# Mutating a helical minibinder against a bacterial nucleotidyltransferase domain protein

The target is a bacterial polymerase beta nucleotidyltransferase domain-containing protein, possibly represented here by a single domain. Its binding site spans a helical surface with exposed aromatic side chains and a neighboring strand and loops that carry acidic residues.

Target sequence: MISPDIRKTIMECAREFDVKAVWIFGSSLEDDSVAHDIDLAVEGISPELFFKFYARLFMALPKPVDLVDLSQDLPIASIIRAKGVSIYER

Starting minibinder, 63 residues: MLEYAVKLFEKLLNSPNVTQEDMYKAMLVFRYFRASDSDEEDKERIYELFKALLVKYYKQQNQ

All structures and binding effects described here are computed predictions rather than laboratory measurements. Each round applies script-chosen mutations to the template, the best design so far, and compares the variant with it. Mutated positions always belong to the binder.

## Round 1: F to Y at position 30, Q to E at position 60

Binder F30 rests against target F58, while Q60 has no lasting target contact. The pair is predicted to be beneficial, and the variant becomes the template. Y30 still meets target F58 and E60 remains free, so the contacts do not explain the gain.

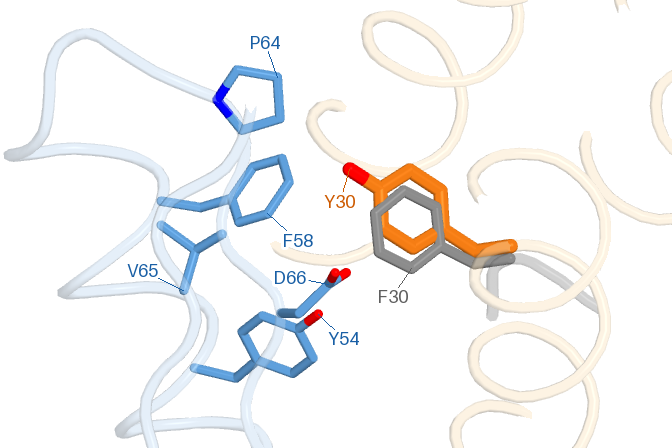
F (gray) to Y (orange) at position 30, with target Y54, F58, P64, V65 and D66 in blue. These views use one predicted model apiece and draw its polar contacts as dashes; the text goes by what most predictions agree on, which may be fewer bonds.

## Round 2: E to A at position 21, Y to V at position 47, Y to A at position 58

Binder E21 has no regular partner, Y47 touches target F58 and P64, and Y58 lies across target K52, A55, R56 and M59. The set is predicted to be neutral, and the template stays. V47 keeps the same partners, whereas A58 reaches only target K52. The tyrosine at 58 may contribute less than its broad footprint suggests.

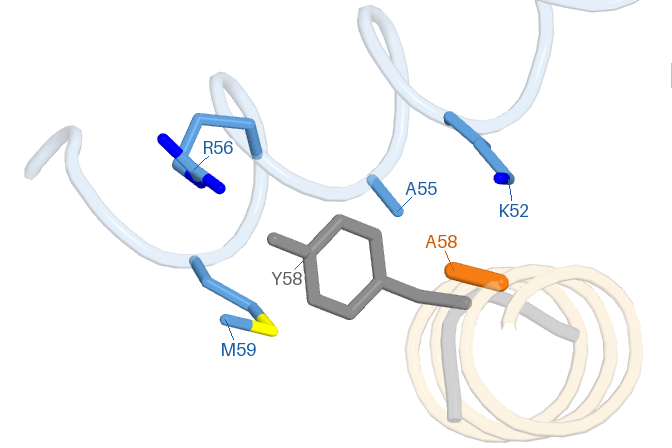
Y to A at position 58, with target K52, A55, R56 and M59.

## Round 3: N to K at position 17, Q to M at position 20, Y to A at position 58

Binder N17 sits in a loop off the interface. Q20 hydrogen-bonds to the backbone of target P47 and touches target F51, while Y58 covers target K52, A55, R56 and M59. The variant ranks about the same and is not adopted. K17 stays free, M20 lies against target P47, E48 and F51, and A58 only grazes target A55. A gain at 20 could offset a loss at 58, or both effects could be small.

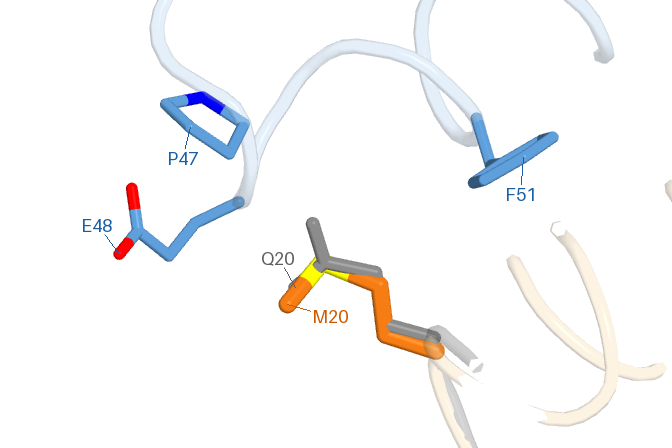
Q to M at position 20, with target P47, E48 and F51.

## Round 4: N to R at position 17, D to S at position 39, K to R at position 59

Binder loop residues N17 and D39 and helix 3 residue K59 all lack persistent target contacts. By the model, the variant is more likely to bind, and it becomes the template. The replacements make no persistent contacts either, leaving the gain unexplained. Net charge or the binder's own fold may play a part.

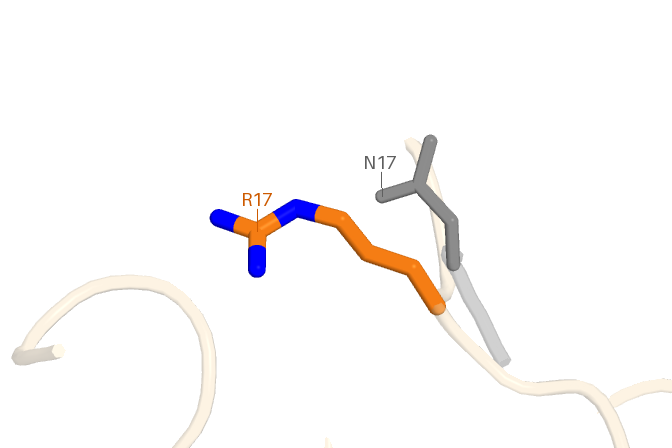
N to R at position 17, with no target residue near enough to draw.

## Round 5: Y to W at position 30, Y to I at position 47, F to V at position 50

All three original rings touch target F58. Binder Y47 also meets target P64, and binder F50 meets target Y54. The modelled interaction gets much weaker, so the template stays. W30 and I47 touch only target P64, V50 touches only target F58, and binder M27 loses target F50. Breaking up the cluster around target F58 probably outweighs a new salt bridge from binder R34 to target D66.

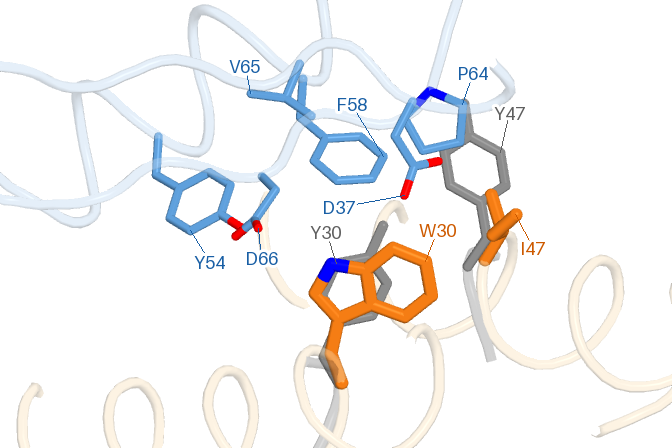
Y to W at position 30 and Y to I at position 47, with target Y54, F58, P64 and D66.

## Round 6: M to R at position 23, Y to W at position 30, R to W at position 31

Binder M23 contacts target F51, Y30 contacts target F58, and R31 hydrogen-bonds to the backbone of target L67. The variant ranks far worse and is dropped. The model cannot place it reliably, so its contacts are unknown. A charge beside target F51, crowding by tryptophans or loss of the arginine could each contribute.

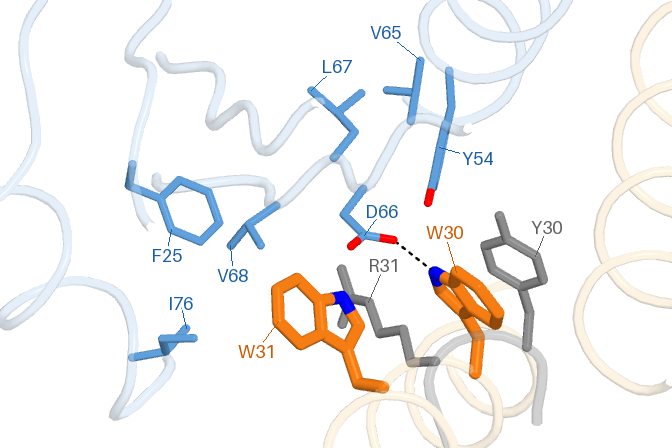
Y to W at position 30 and R to W at position 31, with target Y54, V65, D66 and L67.

## Round 7: R to K at position 34, F to L at position 50, K to M at position 51

Binder R34 forms a salt bridge with target D37 and touches target P64. Binder F50 sits against target Y54 and F58, and K51 also meets target F58. The set is predicted to be deleterious and is discarded. K34 preserves the bridge and M51 reaches both target rings, but L50 disengages. Binder M27 loses target F50 and Y30 loses target F58, suggesting that the binder's phenylalanine supports its neighbors' packing.

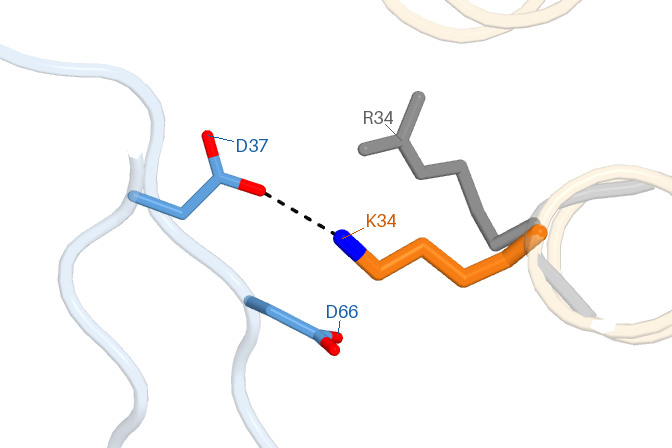
R to K at position 34, with target D37 and D66 and the old binder overlaid on the new pose.

## Round 8: M to A at position 23, L to A at position 54

Binder M23 leans on target F51, and L54 nestles among target Y54, A55 and F58. The variant is less likely to bind, by the model, and is not kept. A23 falls out of contact and A54 retains only target A55. Alanine is probably too short to cover these aromatic surfaces, though the two effects cannot be separated.

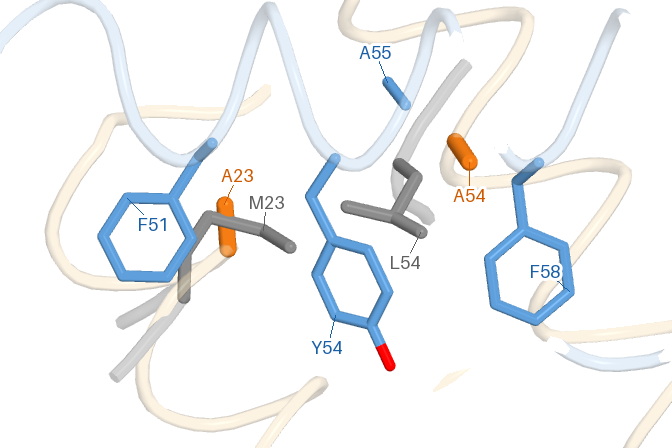
L to A at position 54 and M to A at position 23, with target F51, Y54, A55 and F58.

## Round 9: R to M at position 34, Y to V at position 47, E to R at position 48

Binder R34 pairs with target D37 and touches target P64, Y47 meets target F58 and P64, and E48 has no stable partner. The variant ranks better, and all three mutations enter the template. M34 only brushes target D37, V47 keeps the tyrosine's partners, and R48 stays free. Binder Q20 loses target F51, but R31 gains a salt bridge with target D66 and Y58 a hydrogen bond to target R56. These polar contacts, also present in the starting design, may underlie the gain.

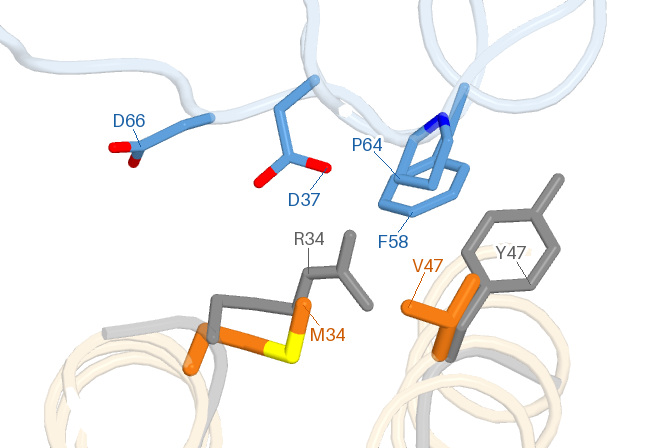
Y to V at position 47 and R to M at position 34, with target D37, F58, P64 and D66.

## Round 10: R to L at position 31, L to Y at position 54, Y to A at position 58

Binder R31 engages target D66 and the L67 backbone, L54 contacts target Y54, A55 and F58, and Y58 spans target K52, A55, R56 and M59. The set is predicted to be strongly deleterious and is rejected. No dependable binding geometry emerges. Since A58 appears in neutral variants, the likelier causes are the loss of arginine's polar group at 31 and crowding at 54.

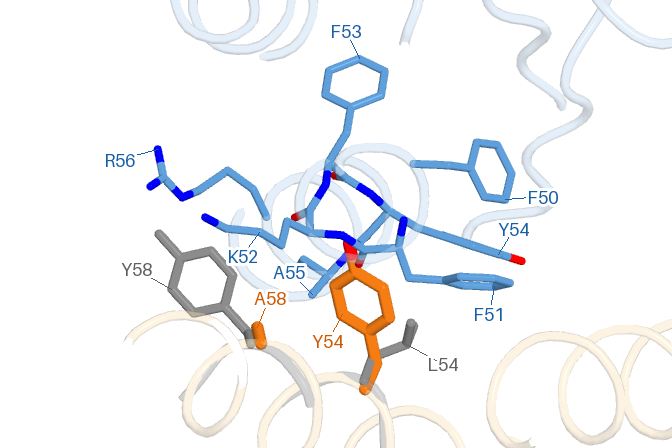
L to Y at position 54 and Y to A at position 58, overlaid on the earlier pose, with target residues F50 through R56.

## Round 11: M to F at position 27, V to E at position 47, Y to E at position 58

Binder M27 touches target F50, F51 and Y54, and V47 touches target F58 and P64. Y58 lies along the target helix, hydrogen-bonding to its R56. The modelled interaction becomes far weaker, and the template stands. F27 loses target Y54, while E58 forms a salt bridge with target R56. E47 lands near target D37 and D66, and binder R31 loses its links to the strand. Repulsion between these acids is a plausible cause.

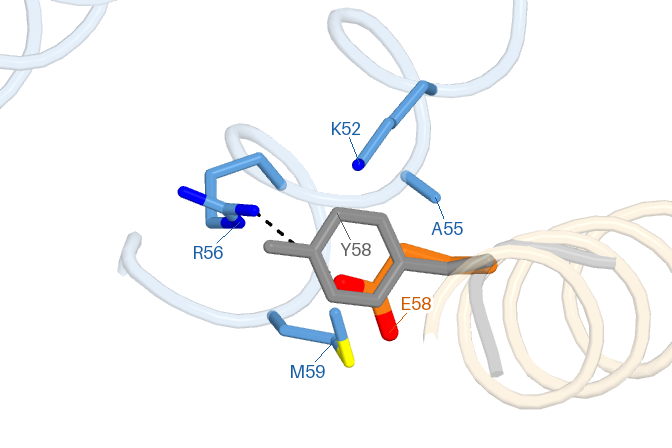
Y to E at position 58, with target K52, A55, R56 and M59.

## Round 12: R to Y at position 31, M to K at position 34, Y to L at position 57

Binder R31 links target D66 and the L67 backbone, M34 skims target D37, and Y57 rests on target F51. The variant ranks far worse and is set aside. Y31 keeps the backbone hydrogen bond and adds one to target Y54, K34 forms salt bridges with target D37 and D66, and L57 still meets target F51. These reasonable-looking contacts do not explain the drop, though the charge at 31 or the ring at 57 may be hard to replace.

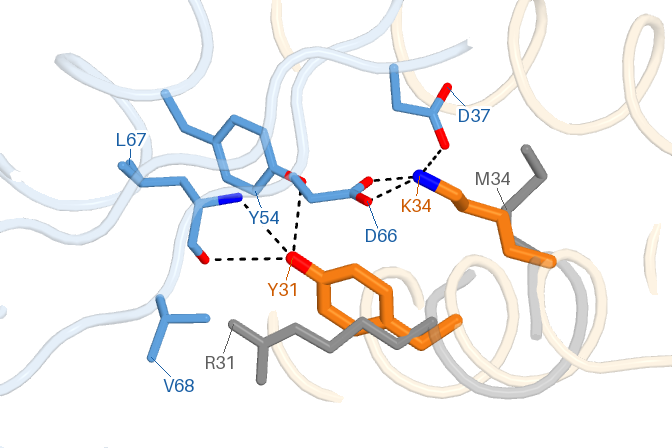
R to Y at position 31 and M to K at position 34, with target D37, Y54, D66 and L67.

## Round 13: F to H at position 50, Y to K at position 57, Y to L at position 58

Binder F50 covers target Y54 and F58, Y57 covers target F51, and Y58 covers target K52, A55, R56 and M59. By the model, the variant is much less likely to bind, and it is dropped. H50 retains only target Y54, K57 scarcely reaches target F51, and L58 loses target R56 and M59. Polar side chains at 50 and 57 probably suit this hydrophobic face poorly.

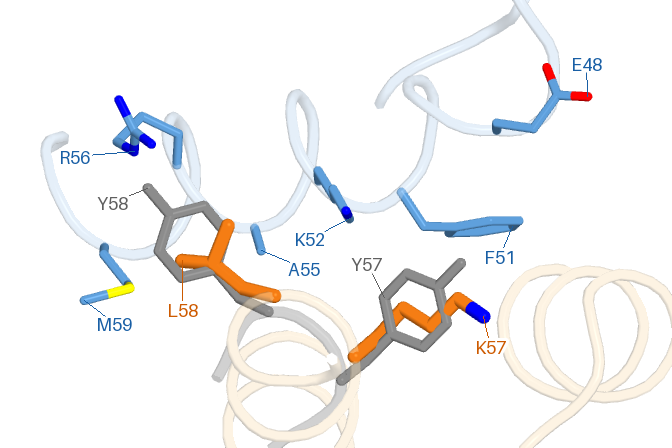
Y to L at position 58 and Y to K at position 57, with target F51, K52, A55, R56 and M59.

## Round 14: Y to F at position 24, F to L at position 50

Binder Y24 contacts target F51, and binder F50 contacts target Y54 and F58. The pair is predicted to be deleterious, so the template is unchanged. F24 keeps its partner, but L50 hardly reaches either ring. As in round 7, binder M27 loses target F50 and Y30 loses target F58, which points to the shared leucine as the likelier cause.

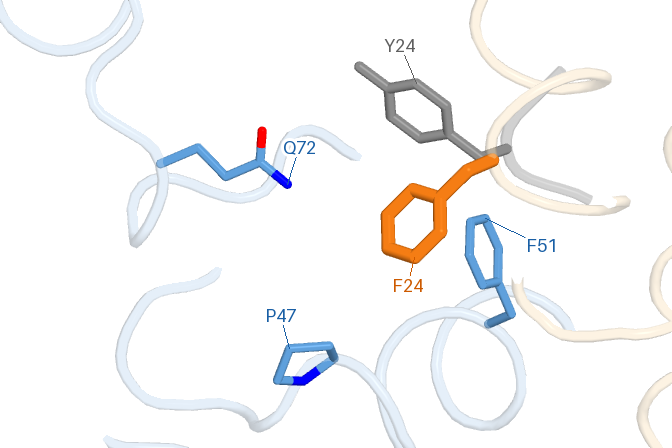
Y to F at position 24, with target P47, F51 and Q72.

## Round 15: F to W at position 50, Q to Y at position 61

Binder F50 lies against target Y54 and F58, and Q61 against target K52. The variant ranks worse and is not retained. W50 keeps both partners and adds target F51, while Y61 adds a backbone hydrogen bond to target K52. The extra contacts leave the loss unexplained, although tryptophan's bulk might strain the fit.

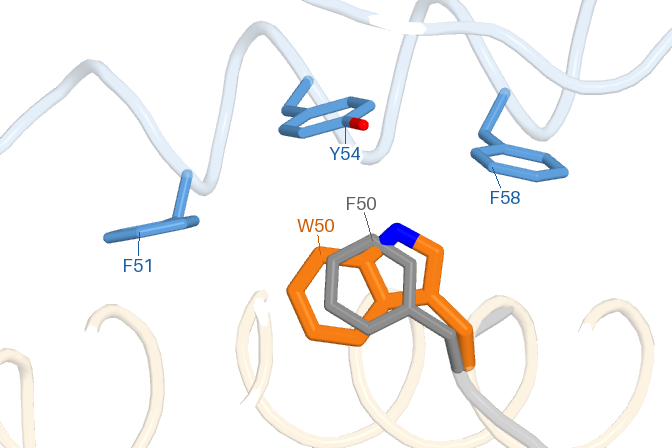
F to W at position 50, with target F51, Y54 and F58.

## Round 16: Q to A at position 20, R to Q at position 31

Binder Q20 hydrogen-bonds to the backbone of target P47. R31 does the same at target L67 and pairs with target D66. The modelled interaction gets weaker, and the template stays. A20 only grazes target F51, and Q31 makes marginal contact with target D66 and L67. The lost polar links are the probable cause: alanine's side chain cannot hydrogen-bond, and glutamine lacks arginine's reach and charge.

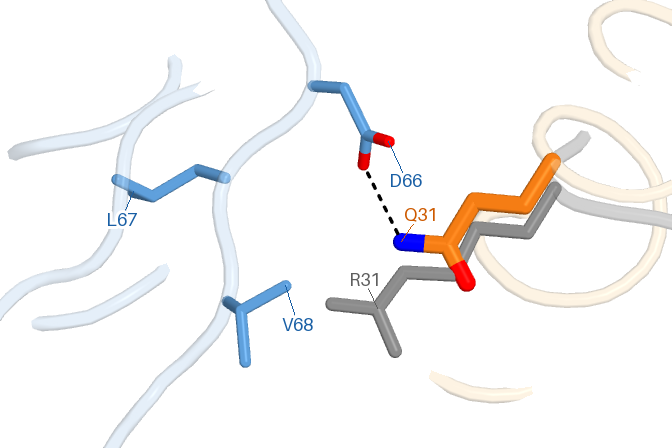
R to Q at position 31, with target D66, L67 and V68.

## Round 17: Q to H at position 20, M to L at position 23, Y to L at position 57

Binder Q20 bonds to the backbone of target P47, while M23 and Y57 both meet target F51. The variant is less likely to bind, by the model, and is discarded. All three replacements touch target F51, but H20 meets target P47 without the hydrogen bond. Binder Y58 loses its bond to target R56, and Q61 leaves target K52. Reshaping the surface around target F51 may shift helix 3.

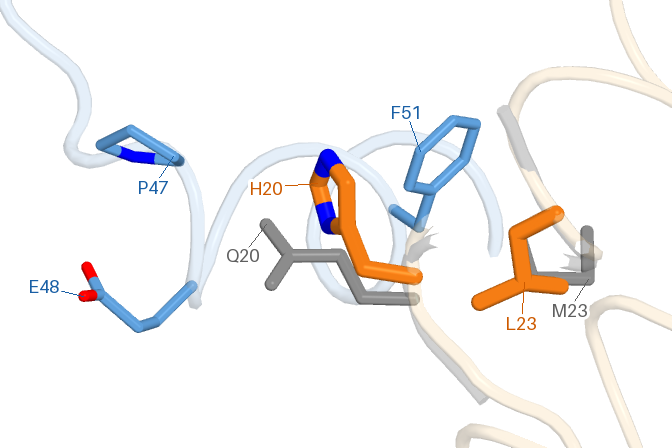
Q to H at position 20 and M to L at position 23, with target P47, E48 and F51.

## Round 18: Y to E at position 30, R to I at position 31, Q to R at position 61

Binder Y30 touches target F58, R31 engages target D66 and L67, and Q61 touches target K52. The set is predicted to be strongly deleterious and is not adopted. The binder's placement is too uncertain to assign contacts. Adding an acid and removing a base near target D66 plausibly spoils the charge match.

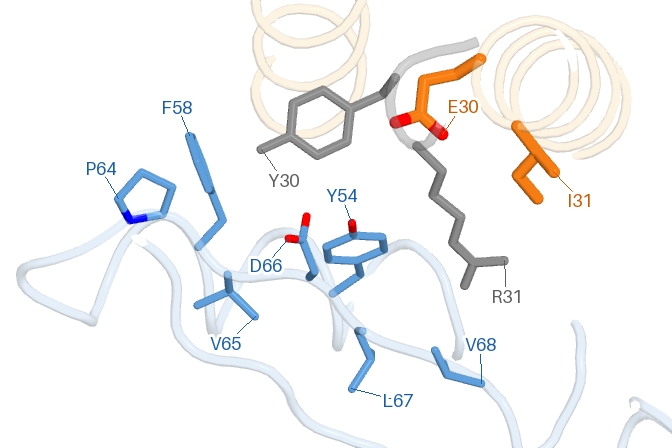
Y to E at position 30 and R to I at position 31, with target Y54, F58, D66 and L67.

## The final design

The best design is the template from round 9, which ranks far better than the start in the predictions. It carries Y30 and E60 from round 1, R17, S39 and R59 from round 4, and M34, V47 and R48 from round 9. Its interface is modelled with confidence.

Final sequence: MLEYAVKLFEKLLNSPRVTQEDMYKAMLVYRYFMASDSSEEDKERIVRLFKALLVKYYREQNQ

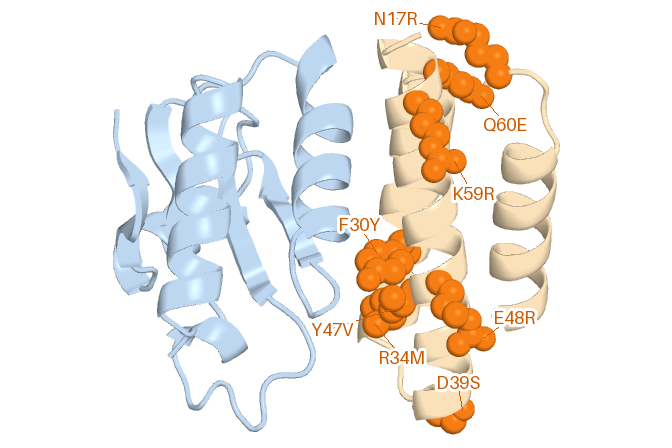
The final complex, with the target pale blue, the binder pale orange and side chains that differ from the start as orange spheres.

## What this target wants from a binder

Because the mutations come in groups, preferences at single positions are inferences. The predictions favor close-fitting hydrophobic cover for target F51, Y54 and F58. Binder M23, Y24, M27 and Y57 surround target F51, while binder Y30, V47, F50 and L54 gather around target F58. Phenylalanine appears best at binder position 50, where every variant with a smaller, larger or more polar residue ranks worse.

At the edges, the predictions favor arginine at binder position 31, facing target D66 and the L67 backbone, and every variant replacing it ranks worse. Binder Q20 and Y58 add hydrogen bonds, but both change in neutral variants, and the salt bridge from position 34 appears dispensable. Position 47 accommodates tyrosine or valine.

The predictions argue against acids at binder positions 30 and 47, near the target's aspartates, against trimming 23 and 54 together to alanine, and against charged side chains beside target F51. Extra bulk, as tryptophan at 30 or 50 or tyrosine at 54, also appears only in designs predicted to bind less well.